Minibinder variants against a Ferrovibrio NTF2 family protein

The target was a nuclear transport factor 2 family protein from Ferrovibrio sp.

Target sequence: MSPENAMHAEWECVKVLTHFFNSLDDRRFADLASCMTETGVWVRQGKPLEGRSAILSALAERSSTVSTRHLISNPEVKFRDEVAEVAAVVTIFHHDDGNGTQPAPIAPPRAILRFTAVMTSSGANWQIRQLKSDRLFGH

Starting binder: QPLTEEELIKMLFENEDDQDALRDLLNFERHRKGGGEAAAEAILAELRAMTAEERERFIQKHSPT

The two are predicted to dock like this:
């Protein structure tokens, strides 16, 4: 892969991960699902959500009044056999008082996780085939 | 003799990922503005009143993502 194509592909991969979390935070769950391959797996809190339908079903359980923000930091991208391995630190802010209060009050992060994604290219588009996370700060 | 919190967590969930999720949730509730020990204790009391299926749904619903 040429240096120019690699740089463009790297940027596209980070953009897909960013779009995934923006869609989650904005409750645009169809857009989130489109970031995944059809059979892609999101291991969410230890539970494998296999395919877009499982992901959408799980997200339908999210509180309608929760406010979240997923801040992506320190992305790293490695290319291997047409697959991109993407890692990032994600800081998650969370508020839910049942009232949909905006702006959400300032509070410490709900979690700081390390996300890792395996992405595949189909045509000009990158999609997430596997997404998982590990807790960096917790109990 | 009352259970320790760790014993209660292991009673409430067999799955280690769910146990870790509960530990994380309790820690968050203890330290958030408007939270504290009473908030964490209320979550534990609520979970004790649930069935295993209800507990699984609860902990997944409270995912940070």
């Amino acid at each position: 892969m040429s240096p120019e194509n690699a740089m463009h592909a790297e940027w596209e991969c980070v953009k897909v991960l960013t779009h995934f979390f923006n869609s989650l935070d904005d409750r645009r769950f169809a857009d989130l699902a489109s970031c995944m391959t059809e059979t892609g797996v999101w291991v969410r809190q230890g539970k494998p959500l296999e395919g877009r339908s499982a992901i959408l079903s799980a997200l339908a359980e999210r509180s309608s009044t929760v406010s979240t923000r997923h801040l992506i930091s320190n992305p790293e991208v490695k290319f291997r056999d047409e697959v991109a391995e993407v890692a990032a630190v994600v800081t998650i802010f969370h508020h839910d008082d049942g009232n949909g209060t905006q702006p959400a009050p300032i509070a410490p992060p709900r979690a700081i996780l390390r996300f890792t994604a395996v992405m595949t290219s189909s045509g000009a588009n990158w999609q997430i085939r596997q997404l998982k996370s590990d807790r960096l700060f917790g109990h | 003799q009352p259970l320790t919190e760790e014993e209660l967590i292991k009673m409430l969930f067999e799955n280690e990922d769910d146990q870790d999720a509960l530990r994380d949730l309790l820690n968050f509730e203890r330290h958030r503005k408007g939270g504290g020990e009473a908030a964490a204790e209320a979550i534990l009391a609520e979970l004790r009143a649930m069935t295993a299926e209800e507990r699984e749904r609860f902990i997944q619903k409270h995912s940070p993502t």

All structures and binding effects reported here were computed predictions, not laboratory measurements.

1. Arg57Ser replaced a helix 4 arginine that formed a salt bridge with target Glu61. Predicted binding was about unchanged relative to the template (the best design so far, here the starting binder). Serine hardly reached Glu61, suggesting that the bridge contributed little.

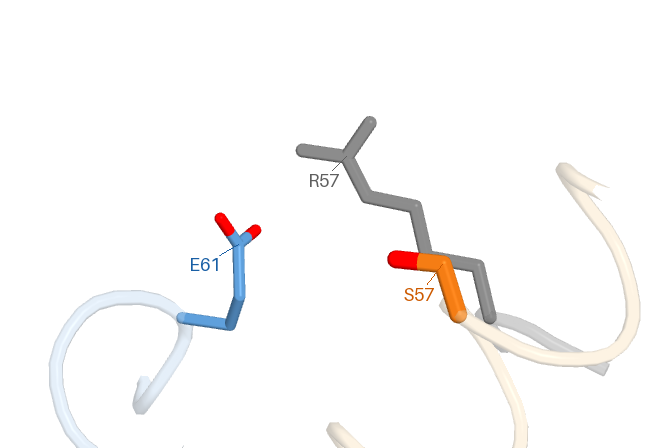
Arg57Ser beside target Glu61, with the old side chain gray, the new one orange and the target blue. Here and below, any dashes link polar atoms that lie close in one sampled model; some don't hold up in repeat predictions, and the text doesn't count them.

2. Ala21Thr/Arg23Phe/Phe28Tyr altered helix 2 residues that, respectively, rested on target Gln45, grazed His139 and lay against Arg110. The combination was likely neutral for predicted binding and was not kept. Phe23 settled against target His139, and Tyr28 hydrogen-bonded to the target His94 backbone. Losses elsewhere, including the Asp24 salt bridge to target Arg110, may have offset these gains.

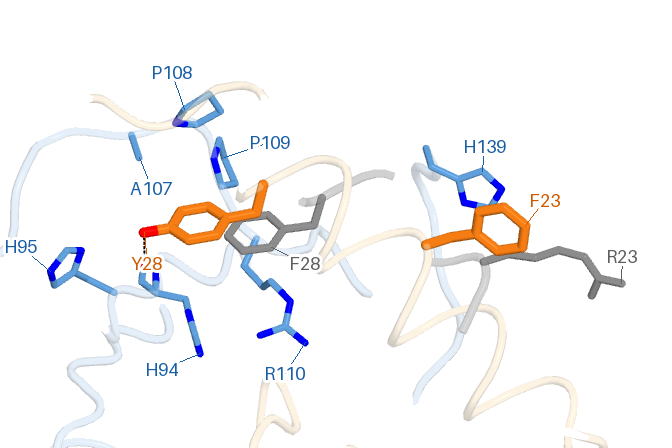
Phe28Tyr and Arg23Phe near target His94, Ala107, Arg110 and His139.

3. Asp20Gln/Leu25Tyr/His62Phe changed three marginal contacts: Asp20 with target Arg135, and the other two with target Arg110. As modelled, the variant probably bound far worse than the template. It could not be placed reliably. Crowding near Arg110 or loss of an acid was plausible, but no single edit could be blamed.

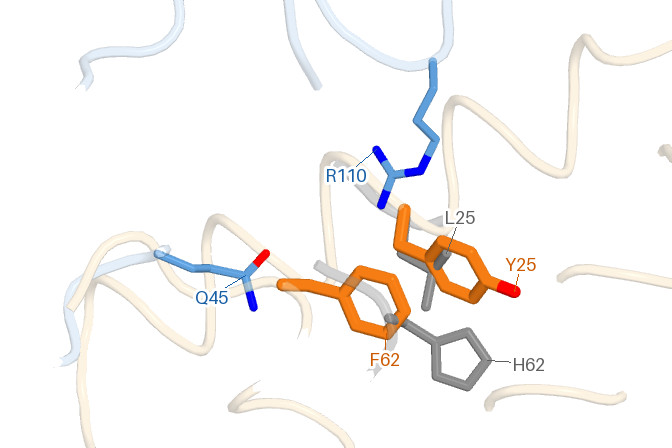
His62Phe and Leu25Tyr overlaid on the template's pose, with target Gln45 and Arg110.

4. Leu25Arg replaced a helix 2 leucine that just brushed target Arg110. The computed verdict was essentially no change. Arginine also stayed at the edge of contact, which may explain why the like charge was tolerated.

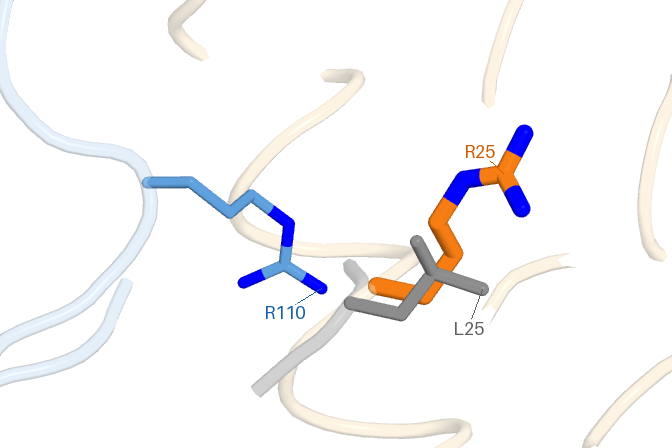
Leu25Arg beside target Arg110.

5. Ile59Ser changed a helix 4 residue whose backbone hydrogen-bonded to target Gln45. With this edit, the binder was expected to bind far less tightly. No dependable pose emerged. Serine retains the backbone, so that contact did not explain the result; the isoleucine may have supported the binder's own fold.

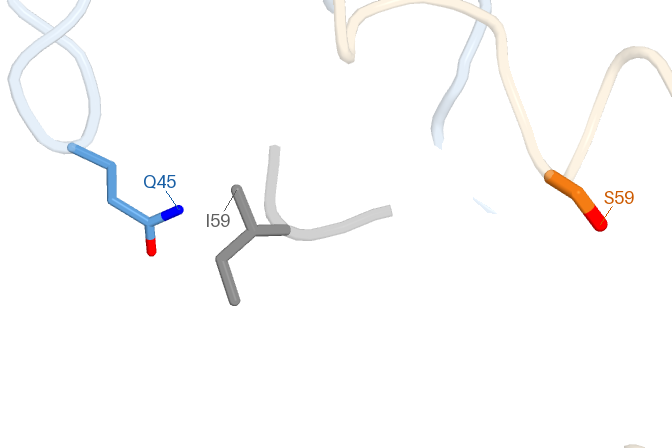
Ile59Ser overlaid on the template's pose, with target Gln45.

6. Ala21Arg enlarged a helix 2 residue lying against target Gln45. Predicted binding was weakened relative to the template, and the placement became uncertain. A long cationic side chain may have been unwelcome near target Arg44, Lys47 and Arg135.

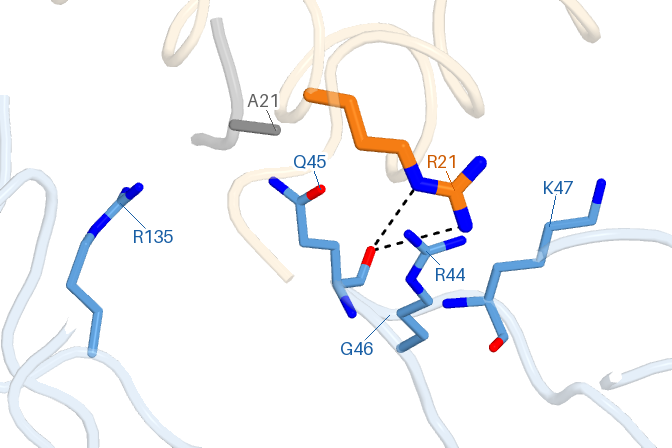
Ala21Arg among target Arg44, Gln45, Lys47 and Arg135.

7. Ala21Gly/Phe28Leu/Ile59Leu edited two neighbors of target Gln45, along with the Phe28 ring against target Arg110. The set was predicted to be detrimental to binding. With no trustworthy pose, the cause stayed unresolved, although glycine could have loosened helix 2 and Leu28 offered the arginine no aromatic face.

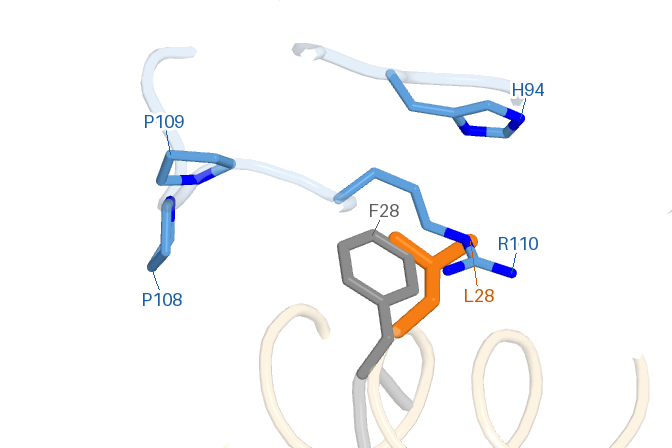
Phe28Leu overlaid on the template's pose, with target His94, Pro109 and Arg110.

8. Ser63Ala removed a hydroxyl from the binder's terminal loop, where it lightly contacted target Arg44 and Gln45. The modelled variant probably bound about as well as the template. Alanine made only glancing contacts, so the hydroxyl seemed dispensable in this background.

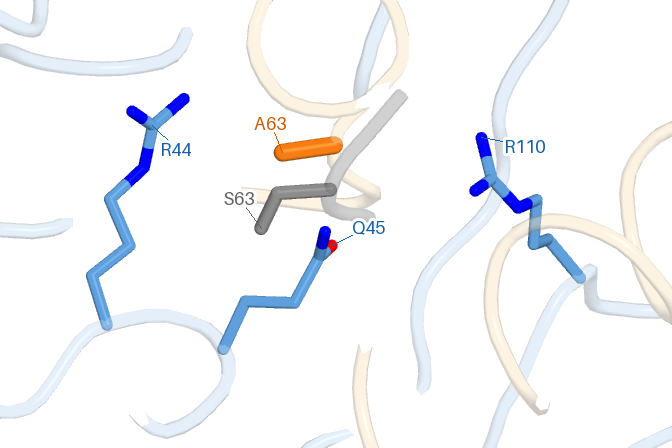
Binder edit Ser63Ala near target Arg44, Gln45 and Arg110.

9. Lys61Glu reversed the charge of a helix 4 residue that skimmed target Glu61. The prediction was no appreciable change in binding. The two glutamates sat close together, but any repulsion was perhaps weak or balanced by a new salt bridge from binder Asp20 to target Arg135.

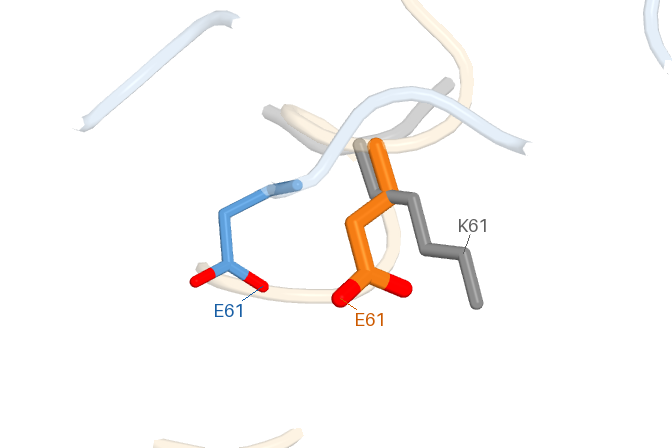
Binder edit Lys61Glu opposite target Glu61.

10. Asp24Tyr replaced the helix 2 acid that formed salt bridges with target Arg110 and Arg135. The binder was expected to bind much less tightly, and its position was poorly defined. A bulky neutral ring presumably could not stand in for a carboxylate between two arginines.

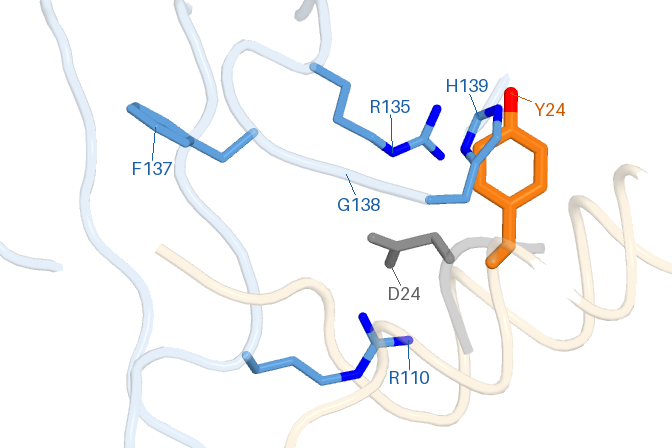
Asp24Tyr overlaid on the template's pose, with target Arg110, Arg135 and His139.

11. Ser63His changed the binder's loop serine at the fringe of target Arg44 and Gln45. Computed binding was weakened relative to the template, with no reliable arrangement of the complex. Since alanine had been tolerated, the ring's bulk was a likelier cause than the missing hydroxyl.

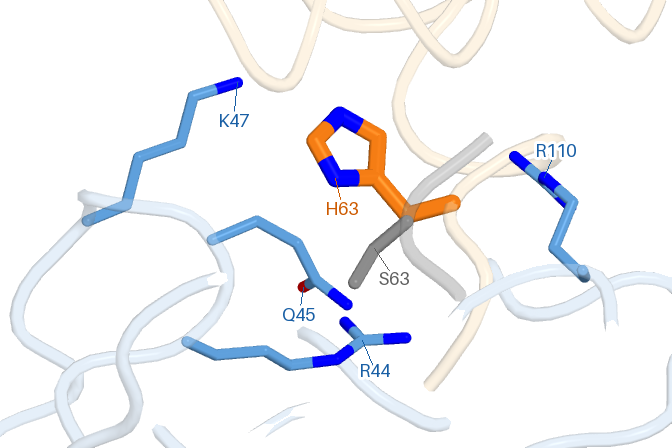
Binder edit Ser63His near target Arg44, Gln45, Lys47 and Arg110.

12. Ala21His replaced the methyl group resting on target Gln45. The edit was predicted to be roughly neutral, leaving the starting binder as the template. Histidine kept that contact, while binder Asp20 gained a salt bridge to target Arg135 and binder Asp24 lost one to target Arg110. Tolerance of a ring suggested that arginine's penalty here came from charge or reach more than bulk.

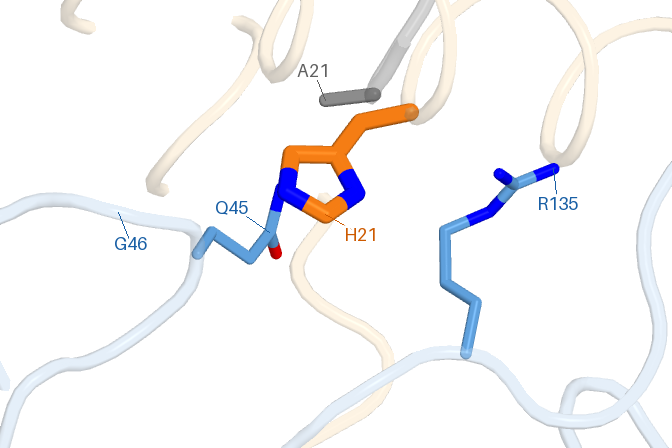
Ala21His near target Gln45, Gly46 and Arg135.

13. Asp24Glu/Phe28Tyr/Arg57Lys made conservative changes to the acid between target Arg110 and Arg135, the ring on Arg110 and the partner of target Glu61. In the prediction, this variant probably bound far better, and it became the template. Glu24 bridged to target Arg110, Tyr28 hydrogen-bonded to the target His94 backbone, and Lys57 lay against target Glu61 without a salt bridge. Binder His31 also met target His139, and binder Lys61 formed a backbone-to-backbone hydrogen bond with target Ser63. Tyr28 had made the same bond in variant 2 without net benefit, so the gain may have depended on the combination.

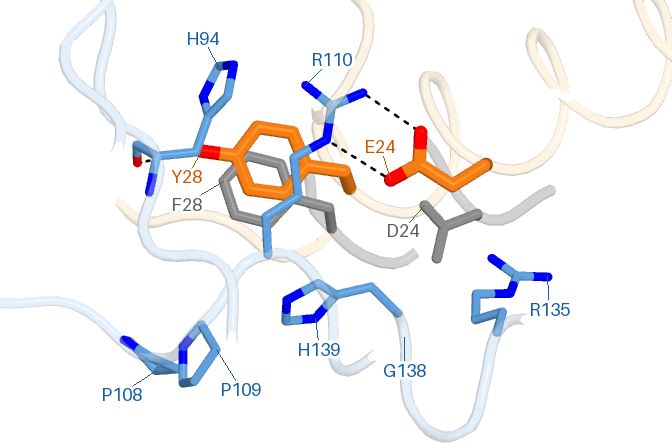
Asp24Glu and Phe28Tyr with target His94, Arg110, Arg135 and His139.

14. Tyr28Lys/Glu56Leu/Ser63His replaced the ring contacting target His94, Arg110 and His139, an acid paired with target Lys47, and a serine now hydrogen-bonded to target Arg44. The computed verdict was severe impairment. No credible pose remained. Ser63His had already been unfavorable alone, but a cation beside Arg110 and the lost acid could also have contributed.

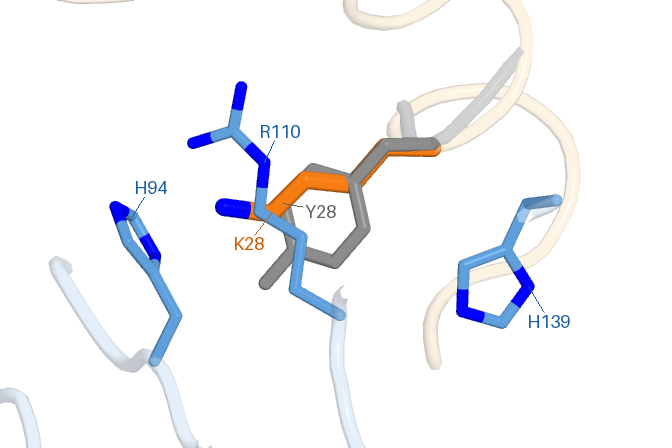
Tyr28Lys overlaid on the template's pose, with target His94, Arg110 and His139.

15. Glu24Asp shortened the acid that bridged to target Arg110 and leaned on Arg135. The binder was expected to bind less tightly, so Glu24 stayed. Aspartate paired with both arginines and bonded to the target His139 backbone, yet binder His31, Lys61 and His62 lost their respective contacts with target His139, Ser63 and Arg110. Glutamate's extra methylene probably allowed a spacing that suited the wider interface.

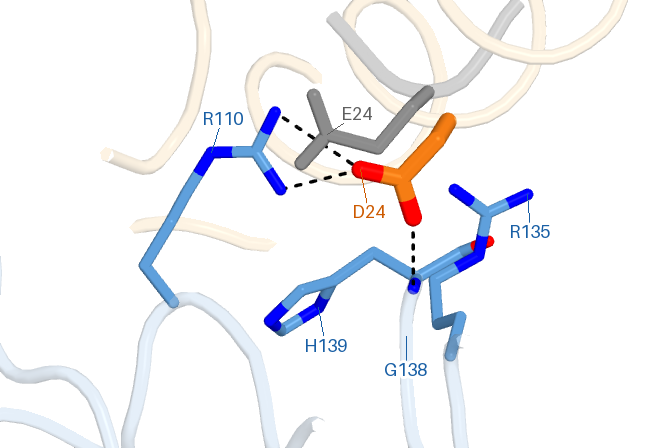
Glu24Asp with target Arg110, Arg135 and His139.

16. Gln60Leu replaced a helix 4 amide lying against target Ala58 and Glu61. Predicted binding was greatly improved relative to the template, and the edit was kept. Leucine retained both neighbors, while binder Asp18 gained contact with target Lys47. A nonpolar side chain likely better matched the methyl of Ala58 and the aliphatic stem of Glu61.

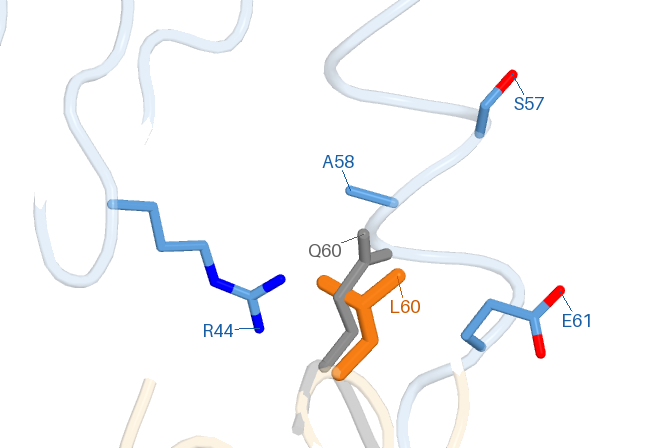
Gln60Leu with target Arg44, Ser57, Ala58 and Glu61.

The best design was variant 16, which carried Asp24Glu/Phe28Tyr/Arg57Lys/Gln60Leu and was predicted to bind far better than the starting binder.

Final binder: QPLTEEELIKMLFENEDDQDALRELLNYERHRKGGGEAAAEAILAELRAMTAEEREKFILKHSPT

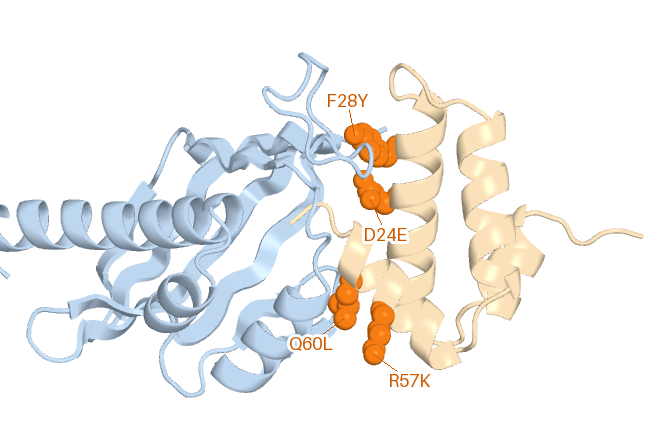
The final complex, with the target pale blue, the binder pale orange and side chains differing from the start as orange spheres.

On binder helix 2, the predictions favored an acid at position 24 facing target Arg110, with glutamate preferred to aspartate once Tyr28 and Lys57 were present. Tyrosine at 28 lay on that arginine and reached the target His94 backbone, although its contribution was never isolated. On helix 4, they favored leucine at 60 against target Ala58 and Glu61, and retention of Ile59. Unedited binder residues supplied further contacts, including Asp18 with target Lys47, Asn27 and His31 with target His139, and Thr65 with target Trp42, Arg44 and Arg62. Binder position 63 appeared to need a small side chain. The predictions disfavored histidine there, arginine at 21, tyrosine at 24 and serine at 59.